How does a small binder hold a surface that offers both grease and positive charge? Here a helix shows aromatic and aliphatic side chains beside lysines and a histidine, and a neighboring strand adds a tyrosine and more lysine. A good partner has to cover the hydrophobic part and answer the charge. The target is the ribonuclease P/MRP protein subunit POP5 from Caridea, and the binder is a nanobody. Every structure and every binding effect described here is computed, not measured.

Target sequence: MVRFKKRYIVLEVELPPKCKKEDRLLYFSLKNKIRQLHGEYGEAAVEKGLRVKYVNEQTNIAIISVARYAFKLVASTLPFVTKISLKTLYVGASFKHSLLFIKKHHEKTLRALRVSESSVDTQKT

Starting nanobody: QVQLVESGGGLVQAEGSLRLSCLVSGDTFGDYIMGWYRQAPGKQREFVARIGFYDRTNYADSVRGRFTISKDNSKKTLYLQMGSLQPEDTAVYYCRLYDDDDYWGQGTQVTVSS

Backbone model:
């Protein structure tokens, strides 16, 4: 069995309200845009390696994997996806490092929210 | 090396309850994201539940309110408590540990009779 090297892209995603099949929506949104921008060549280039590894609808975080050789093609497509809003947060070579990023990102966000709450609380209402 | 072994499946009457277990063998359990999937005959494997950082959980809509995922780090065991079981819950249930190449158990059969 031949394995290829992968890249993992951690995305912040803005999903439609009450979406039930988030990983399917994300996958086909990406694949369709790749075909639109890069034709059958682009679609073939991602066929084996493009996967949605993780979607968390509560935190709006997703992880996709892509073959290393197709990374630039996929990365160039991300800003043009229109059915869902995507923002790249992190790119790495392993799933575990992507999880570590998410854990640290989550902790940083929680700290920022507590500081902001303390600073802004008296200005609302 | 990580291995996953499911247990606790079986035959149960509709509206019954069942608890599945997934024993994780290996060194690194605590920081992993883990989940349960199921596959009915002739259908694609589908997501059931996931537990991640800070014990944050996600559920498929079809099981929300009826199933509870949990883990016990001291026993290296993932659980799925299934309540209000219906015939459509009949499937082979698989434990998943999320990694570069995911780890999967061999599955445990759950059969819900009407």
């Amino acid at each position: 069995m031949v394995r290829f090297k992968k890249r993992y892209i951690v995305l912040e995603v803005e999903l439609p309200p009450k979406c039930k099949k988030e990983d399917r929506l994300l996958y086909f949104s990406l694949k369709n845009k790749i075909r639109q921008l890069h034709g059958e060549y682009g679609e073939a280039a991602v066929e084996k390696g493009l996967r949605v590894k993780y979607v968390n609808e509560q935190t709006n975080i997703a992880i996709i994997s892509v073959a290393r050789y197709a990374f630039k093609l996929v990365a160039s497509t991300l800003p043009f996806v229109t059915k869902i809003s995507l923002k790249t947060l992190y790119v790495g070579a392993s799933f575990k490092h992507s999880l570590l990023f998410i854990k640290k990102h989550h902790e940083k966000t929680l700290r920022a929210l507590r500081v902001s709450e303390s600073s802004v609380d008296t200005q609302k209402t | 090396q990580v291995q996953l072994v499911e247990s606790g499946g079986g035959l149960v009457q509709a509206e019954g309850s069942l608890r599945l277990s997934c024993l994780v063998s290996g060194d690194t359990f605590g920081d992993y994201i883990m989940g349960w999937y199921r596959q009915a005959p002739g259908k694609q494997r589908e997501f059931v539940a996931r537990i991640g950082f800070y014990d944050r959980t996600n559920y498929a809509d079809s099981v929300r309110g009826r199933f509870t995922i949990s883990k016990d780090n001291s026993k290296k065991t993932l659980y799925l408590q299934m309540g209000s079981l219906q015939p459509e819950d009949t499937a082979v249930y698989y434990c998943r540990l999320y990694d570069d190449d995911d780890y999967w158990g061999q599955g445990t059969q759950v059969t819900v009779s009407s």

Numbering runs sequentially along each chain, not by an antibody scheme. In the starting model, the binder's CDR1 places Asp31 in a salt bridge with target Lys103. CDR2 lays Phe53 over target Leu99, Ile102 and Lys103. CDR3 sets Tyr98 against target Tyr54 and Phe95, next to a run of aspartates, Asp99 to Asp102, facing target lysines. This design is the first template.

### Step 1: Gly52→Phe

Position 52 lies in CDR2, where glycine has no side chain to offer. What happens when it becomes phenylalanine? Predicted affinity increases, and the edit enters the template. Gly52 made no lasting contact, whereas Phe52 rests on target Tyr54 and Asn56. Binder Arg50 also gains a salt bridge with target Asp23. The likely reason is the new aromatic surface, which suits a tyrosine neighbor.

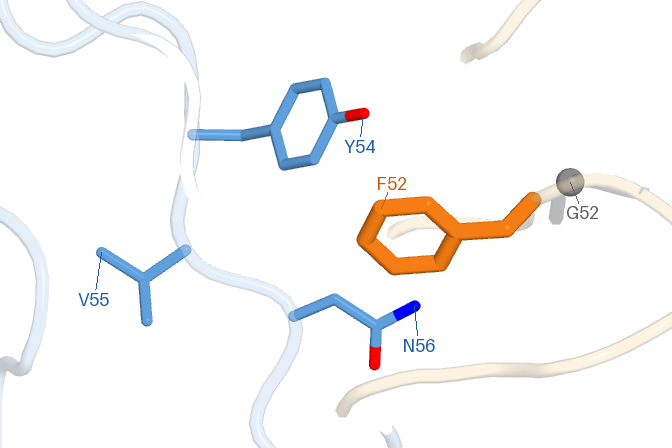
Close-up of Gly52→Phe (old side chain gray, new orange) with target Tyr54, Val55 and Asn56 in blue. Throughout, dashed lines are the polar contacts of just the one model drawn; only those that persist from model to model count as bonds in the text.

### Step 2: Tyr54→Arg with Arg56→Ile

Two more CDR2 residues change together: Tyr54 becomes arginine and Arg56 becomes isoleucine. Does the pair help? It comes out ahead in the prediction, and both edits are kept. Tyr54 gives up its packing on target His106 and its hydrogen bond to Glu107, and Arg54 ends near target Arg114, a like charge. Ile56 now covers target Thr59 and His106, where Arg56 had lain along Gln58 and Thr59. Phe52 swings from target Tyr54 and Asn56 to Leu99 and Ile102. Better hydrophobic cover may be the reason, but the pair can't be split here.

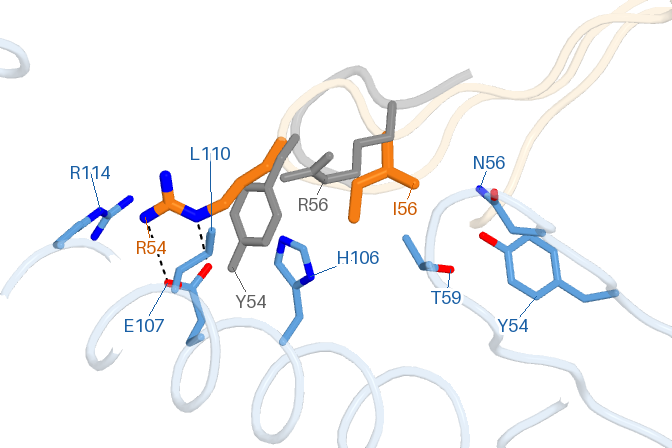
Close-up of Tyr54→Arg and Arg56→Ile with target Tyr54, Asn56, Thr59, His106, Glu107, Leu110 and Arg114.

### Step 3: Asp99→Gly with Asp100→Pro

Can two neighboring CDR3 aspartates give way to glycine and proline? Predicted affinity is far lower, so the template stands. Gly99 keeps the backbone hydrogen bond to target Lys53. At 100 the losses are larger: Asp100 had hydrogen bonds to target Tyr8 and to the backbone of Phe95, plus one from its own backbone to Lys6, while Pro100 only rests on Phe95. Proline's lack of a polar side chain probably matters, though the edits were made together.

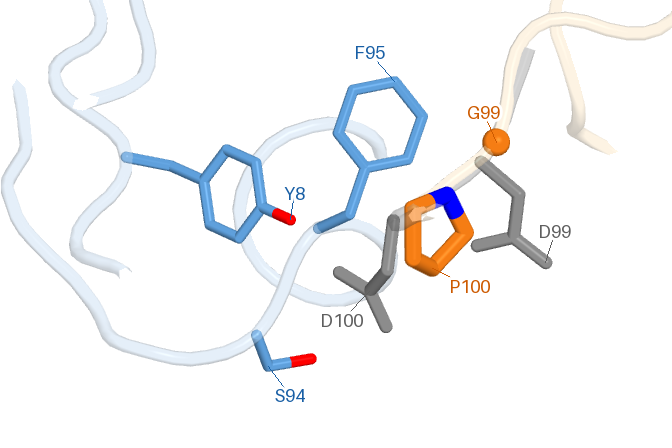
Close-up of Asp99→Gly and Asp100→Pro with target Tyr8, Ser94 and Phe95.

### Step 4: Tyr98→Phe

Tyr98, in CDR3, sits against the target helix. Is its hydroxyl needed? The calculation disfavors phenylalanine, and tyrosine stays. Yet Phe98 still stacks against target Phe95 and even adds contact with Lys53. No hydrogen bond from the lost hydroxyl was modelled, so the contacts don't explain the drop.

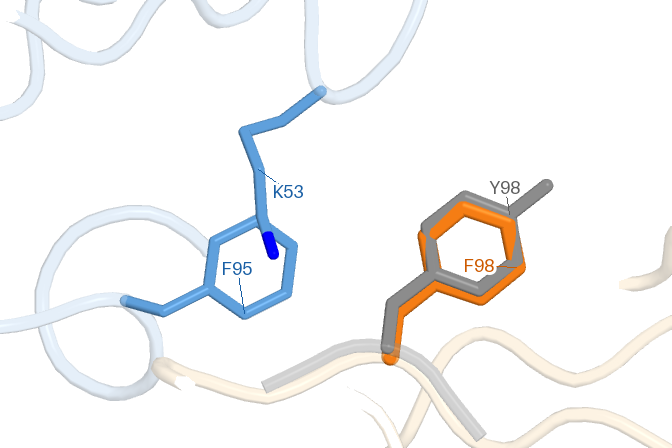
Close-up of Tyr98→Phe with target Lys53 and Phe95.

### Step 5: Asp31→Gln

In CDR1, would glutamine, polar but uncharged, serve as well as Asp31? Predicted affinity decreases, and the aspartate remains. Gln31 still lies against target Lys103, but the salt bridge is gone. Losing the negative charge opposite a lysine is the likely cause.

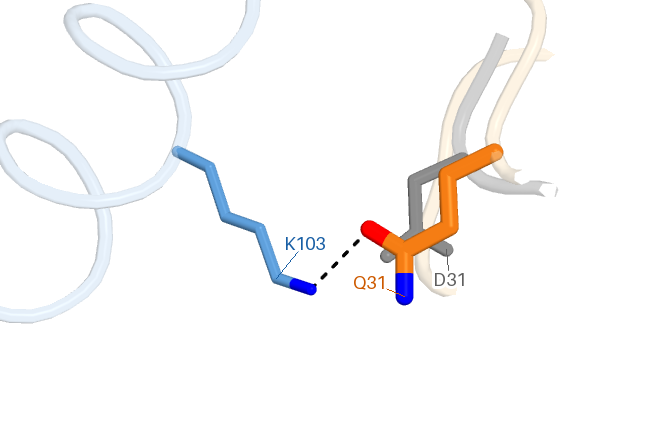
Close-up of Asp31→Gln with target Lys103.

### Step 6: Asp99→Glu

Glutamate keeps the charge of Asp99 and adds length. Is that harmless in CDR3? The modelled interface deteriorates, and the edit is dropped. Residue 99 holds its backbone hydrogen bond to target Lys53 either way. Its neighbors shift: Asp101 loses its salt bridge with target Lys6, and the backbone of Asp100 trades Lys6 for Lys53. Binder Asn58 does gain a hydrogen bond to target Gln58. The extra length may be what unsettles the loop.

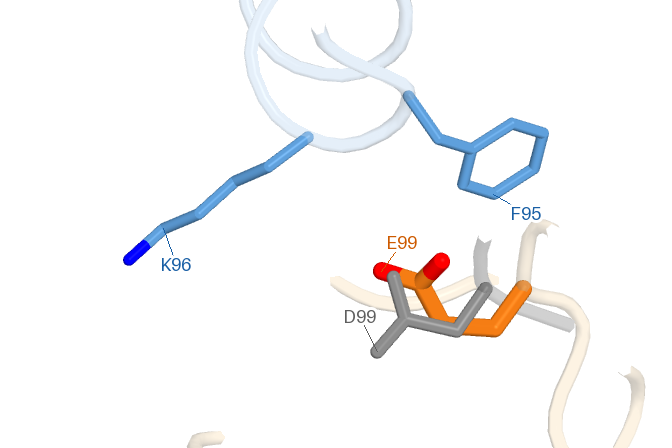
Close-up of Asp99→Glu with target Phe95 and Lys96.

### Step 7: Phe52→Trp

If an aromatic ring works at 52, does a larger one work better? Tryptophan comes out behind in the prediction, so Phe52 stays. Trp52 covers target Leu99 and Ile102 as before and reaches Lys103 too, while Asp31 loses its packing on that lysine but not its salt bridge. More contact doesn't mean a better score here; the larger ring may simply fit less well.

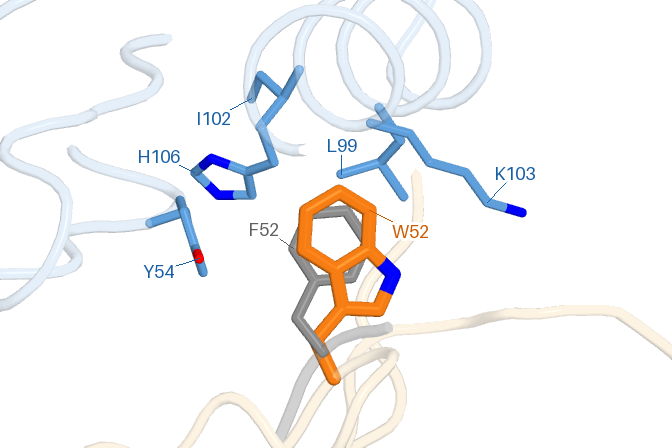
Close-up of Phe52→Trp with target Tyr54, Leu99, Ile102, Lys103 and His106.

### Step 8: Asp101→Gly

How much rides on Asp101, further along CDR3? A great deal, it seems: with glycine there, predicted affinity is far lower, and the template is unchanged. Asp101 had salt bridges with target Arg3 and Lys6, and Gly101 touches nothing steadily. Asp100 picks up Lys6 but lets go of the backbone of target Phe95. The missing negative charge is the probable reason.

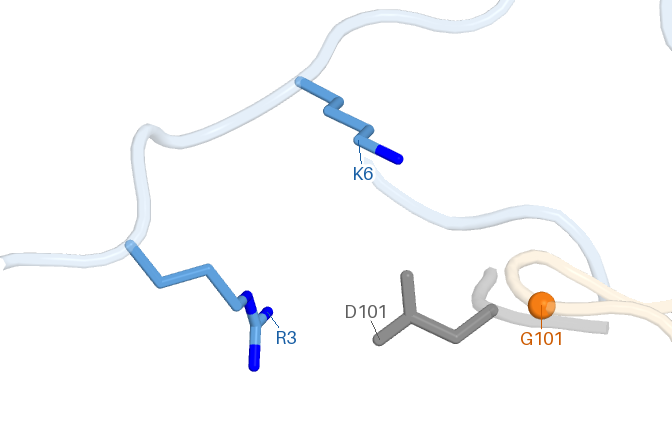
Close-up of Asp101→Gly with target Arg3 and Lys6.

### Step 9: Arg54→Leu

Arg54 stands near a target arginine. Would uncharged leucine relieve that? The calculation strongly disfavors it, and Arg54 remains. Leu54 makes only slight contact with target Leu110, and Ile56 loses its hold on His106, though Phe53 gains Ile102. Perhaps a greasy side chain with so little to cover it is a poor fit at this spot.

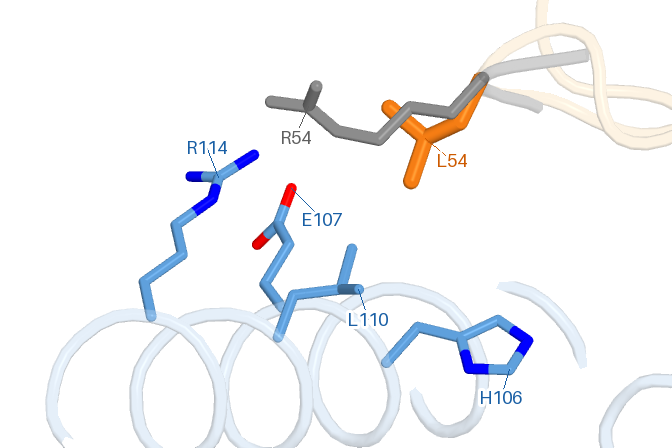
Close-up of Arg54→Leu with target His106, Glu107, Leu110 and Arg114.

### Step 10: Asp99→Met

What if position 99 is long and uncharged? With methionine, predicted affinity is lower, and Asp99 is retained. The contacts are the same before and after: one backbone hydrogen bond to target Lys53. They offer no explanation, although methionine, like glutamate, is bulkier than aspartate.

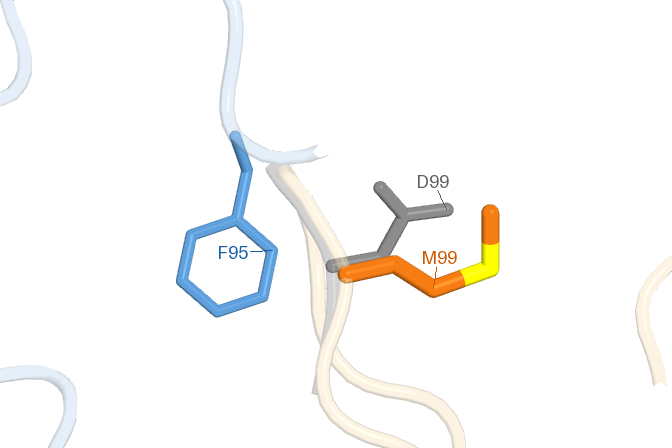
Close-up of Asp99→Met with target Phe95.

### Step 11: Phe52→Gly

Now that its surroundings have changed, does position 52 still need its ring? Glycine makes the modelled interface much worse, so the phenylalanine stays. The packing on target Leu99 and Ile102 disappears, and Ile56 loses His106. Phe53 reaches Ile102, evidently too little to compensate. Lost hydrophobic cover is the natural reading.

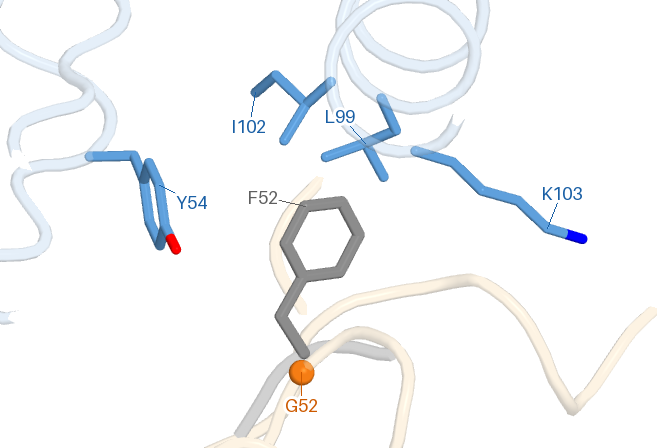
Close-up of Phe52→Gly with target Tyr54, Leu99, Ile102 and Lys103.

### Step 12: Ile56→Thr

Can Ile56 become the smaller, more polar threonine? Predicted affinity decreases, and isoleucine stays. Ile56 had covered target Thr59 and His106; Thr56 only grazes Asn56 and Gln58. Phe52 also swings back from Leu99 and Ile102 to target Tyr54 and Asn56. Reduced hydrophobic cover would account for the loss.

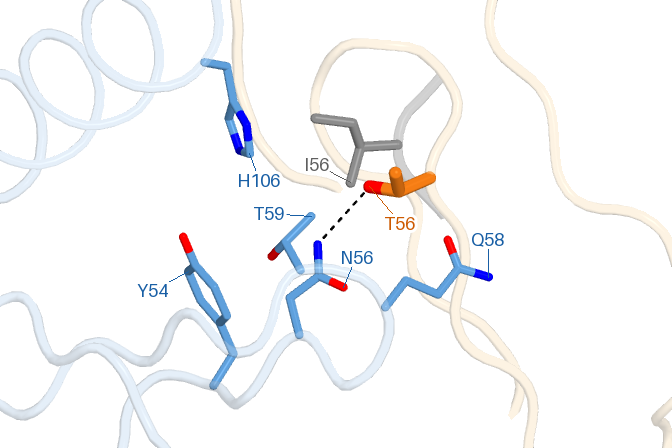
Close-up of Ile56→Thr with target Tyr54, Asn56, Gln58, Thr59 and His106.

### Step 13: Arg54→His

Leucine failed to replace Arg54; what about histidine, a polar ring? The prediction is essentially level, and with no gain the template keeps arginine. His54 lies against target His106 and Leu110, contacts Arg54 lacked. In exchange, Phe52 leaves Leu99 and Ile102 for Tyr54 and Asn56. These changes may roughly cancel.

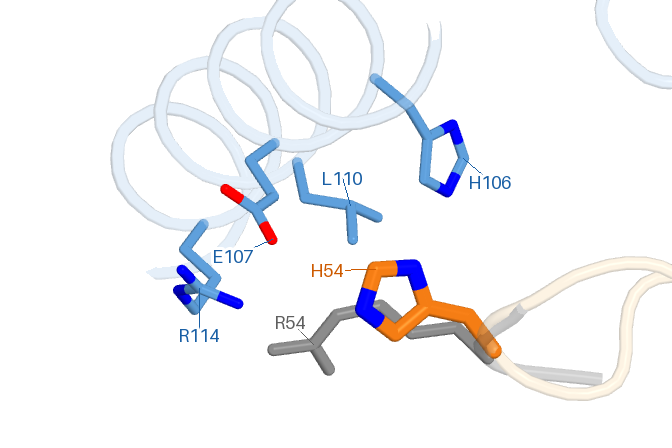
Close-up of Arg54→His with target His106, Glu107, Leu110 and Arg114.

### Step 14: Asn58→Thr

At the end of CDR2, can threonine stand in for Asn58? It is disfavored by the calculation, and asparagine remains. Asn58 made light contact with target Val55 and Asn56, and Thr58 keeps only the touch on Asn56. The shorter side chain, without an amide, probably reaches less of the strand.

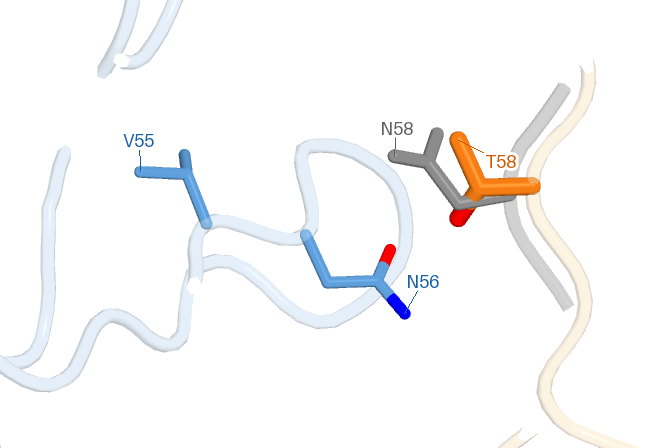
Close-up of Asn58→Thr with target Val55 and Asn56.

### Step 15: Phe53→Tyr with Tyr98→Ile

This step pairs CDR2 with CDR3: Phe53 gains a hydroxyl, and Tyr98 loses its ring. Is the trade sound? Predicted affinity falls sharply, and neither edit is kept. Tyr53 holds target Lys103 but not His106. Ile98 still meets Phe95 and adds Lys53. Loss of the aromatic ring at 98 may contribute, but the two effects can't be separated.

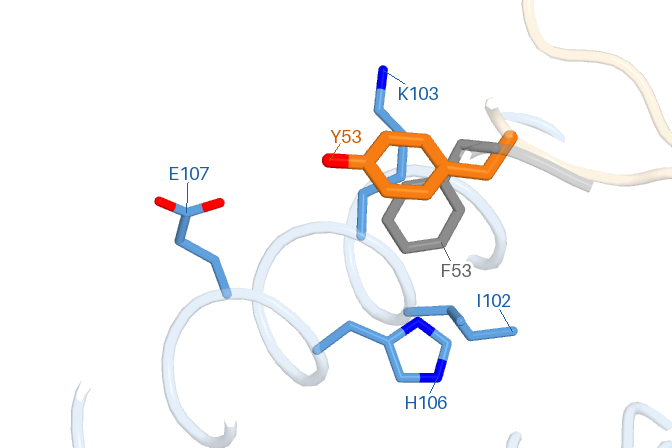
Close-up of Phe53→Tyr with target Ile102, Lys103, His106 and Glu107.

### Step 16: Thr57→Ile

Thr57 has only light contact with target Asn56 and Gln58. Does isoleucine add anything? Predicted affinity is practically unchanged, and threonine stays in the template. Ile57 grazes Gln58 alone. Nearby, binder Asp55 gains a hydrogen bond to target His106. A side chain with so little contact may have little influence.

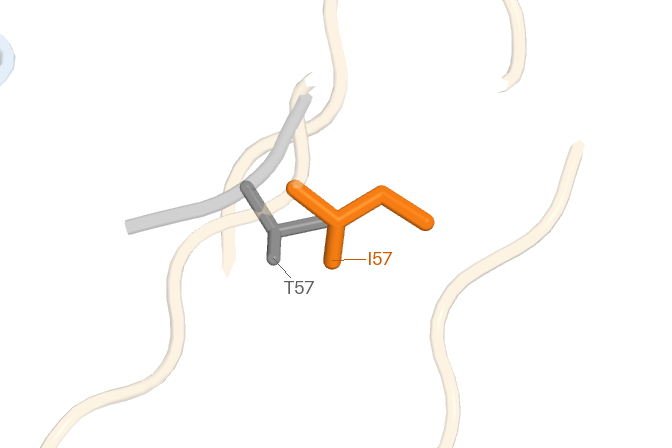
Close-up of Thr57→Ile, with no target residue close enough to be drawn.

### Step 17: Arg50→Ser

Arg50, in CDR2, lies over target Tyr54 and hydrogen-bonds to the backbone of Val55. Can small serine replace it? Predicted affinity is higher, and Ser50 joins the template. The direct contacts shrink to a light touch on Tyr54. Elsewhere, Phe52 adds target Lys103, the backbone of Thr57 bonds to Asn56, and framework Gln44 bonds to Arg24, while Phe53 loses His106. Perhaps the smaller side chain lets its neighbors settle better.

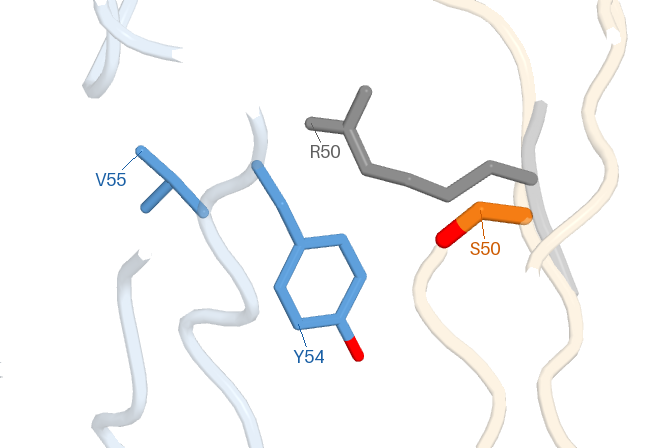
Close-up of Arg50→Ser with target Tyr54 and Val55.

### Step 18: Ile56→Thr beside Ser50

With Ser50 in place, does threonine at 56 fare differently? It comes out behind in the prediction again, and Ile56 stays. The packing on target His106 gives way to faint contacts with Tyr54, Asn56 and Thr59, and Phe52 loses Lys103. As before, the smaller, more polar side chain seems to cover too little.

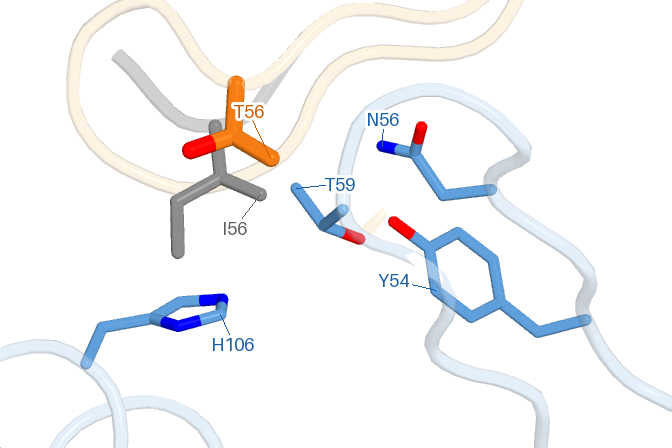
Close-up of Ile56→Thr with target Tyr54, Asn56, Thr59 and His106.

### What this target wants

The overall best design is the template from step 17, carrying Ser50, Phe52, Arg54 and Ile56. Its predicted affinity is far higher than the starting nanobody's.

Final nanobody: QVQLVESGGGLVQAEGSLRLSCLVSGDTFGDYIMGWYRQAPGKQREFVASIFFRDITNYADSVRGRFTISKDNSKKTLYLQMGSLQPEDTAVYYCRLYDDDDYWGQGTQVTVSS

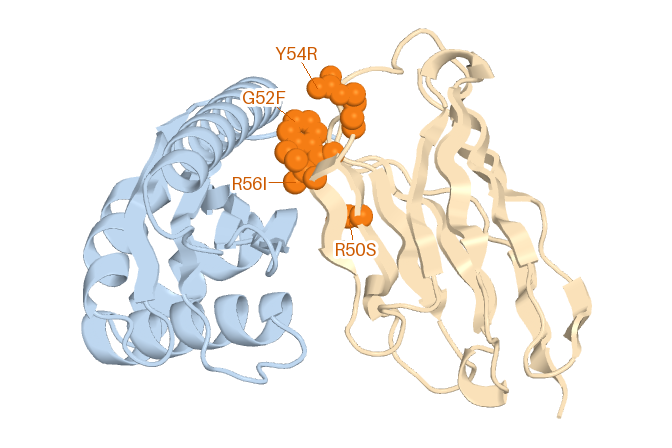
The whole final complex, target pale blue and binder pale orange, with side chains that differ from the start as orange spheres.

The predictions favor a hydrophobic CDR2 against the target helix. Position 52 wants phenylalanine: glycine leaves Leu99 and Ile102 uncovered, and tryptophan does less well. Position 56 prefers isoleucine to threonine, facing His106. Position 54 accepts arginine or histidine but not leucine, so grease doesn't help everywhere. Position 50 does better small, as serine, even at the cost of a hydrogen bond.

Around this patch, negative charge answers the target's lysines. Asp31 is worth keeping for Lys103. Asp101 also matters in the predictions, although its salt bridges are absent from the final model's contacts. Asp99 outdoes glutamate and methionine for reasons the contacts leave open. Asp100 bonds to Tyr8 and Lys53, but its value was tested only alongside a change at 99.

Tyrosine is preferred to phenylalanine at 98, and asparagine to threonine at 58, while 57 tolerates either threonine or isoleucine. Phe53 covers Lys103, but its one replacement was tested together with a change at 98, so its own weight is unknown. What to avoid, then, is neutralizing the aspartates that face lysines, stripping the ring from 52, or judging an edit by its own contacts alone: Arg50→Ser lost direct contacts and still came out ahead.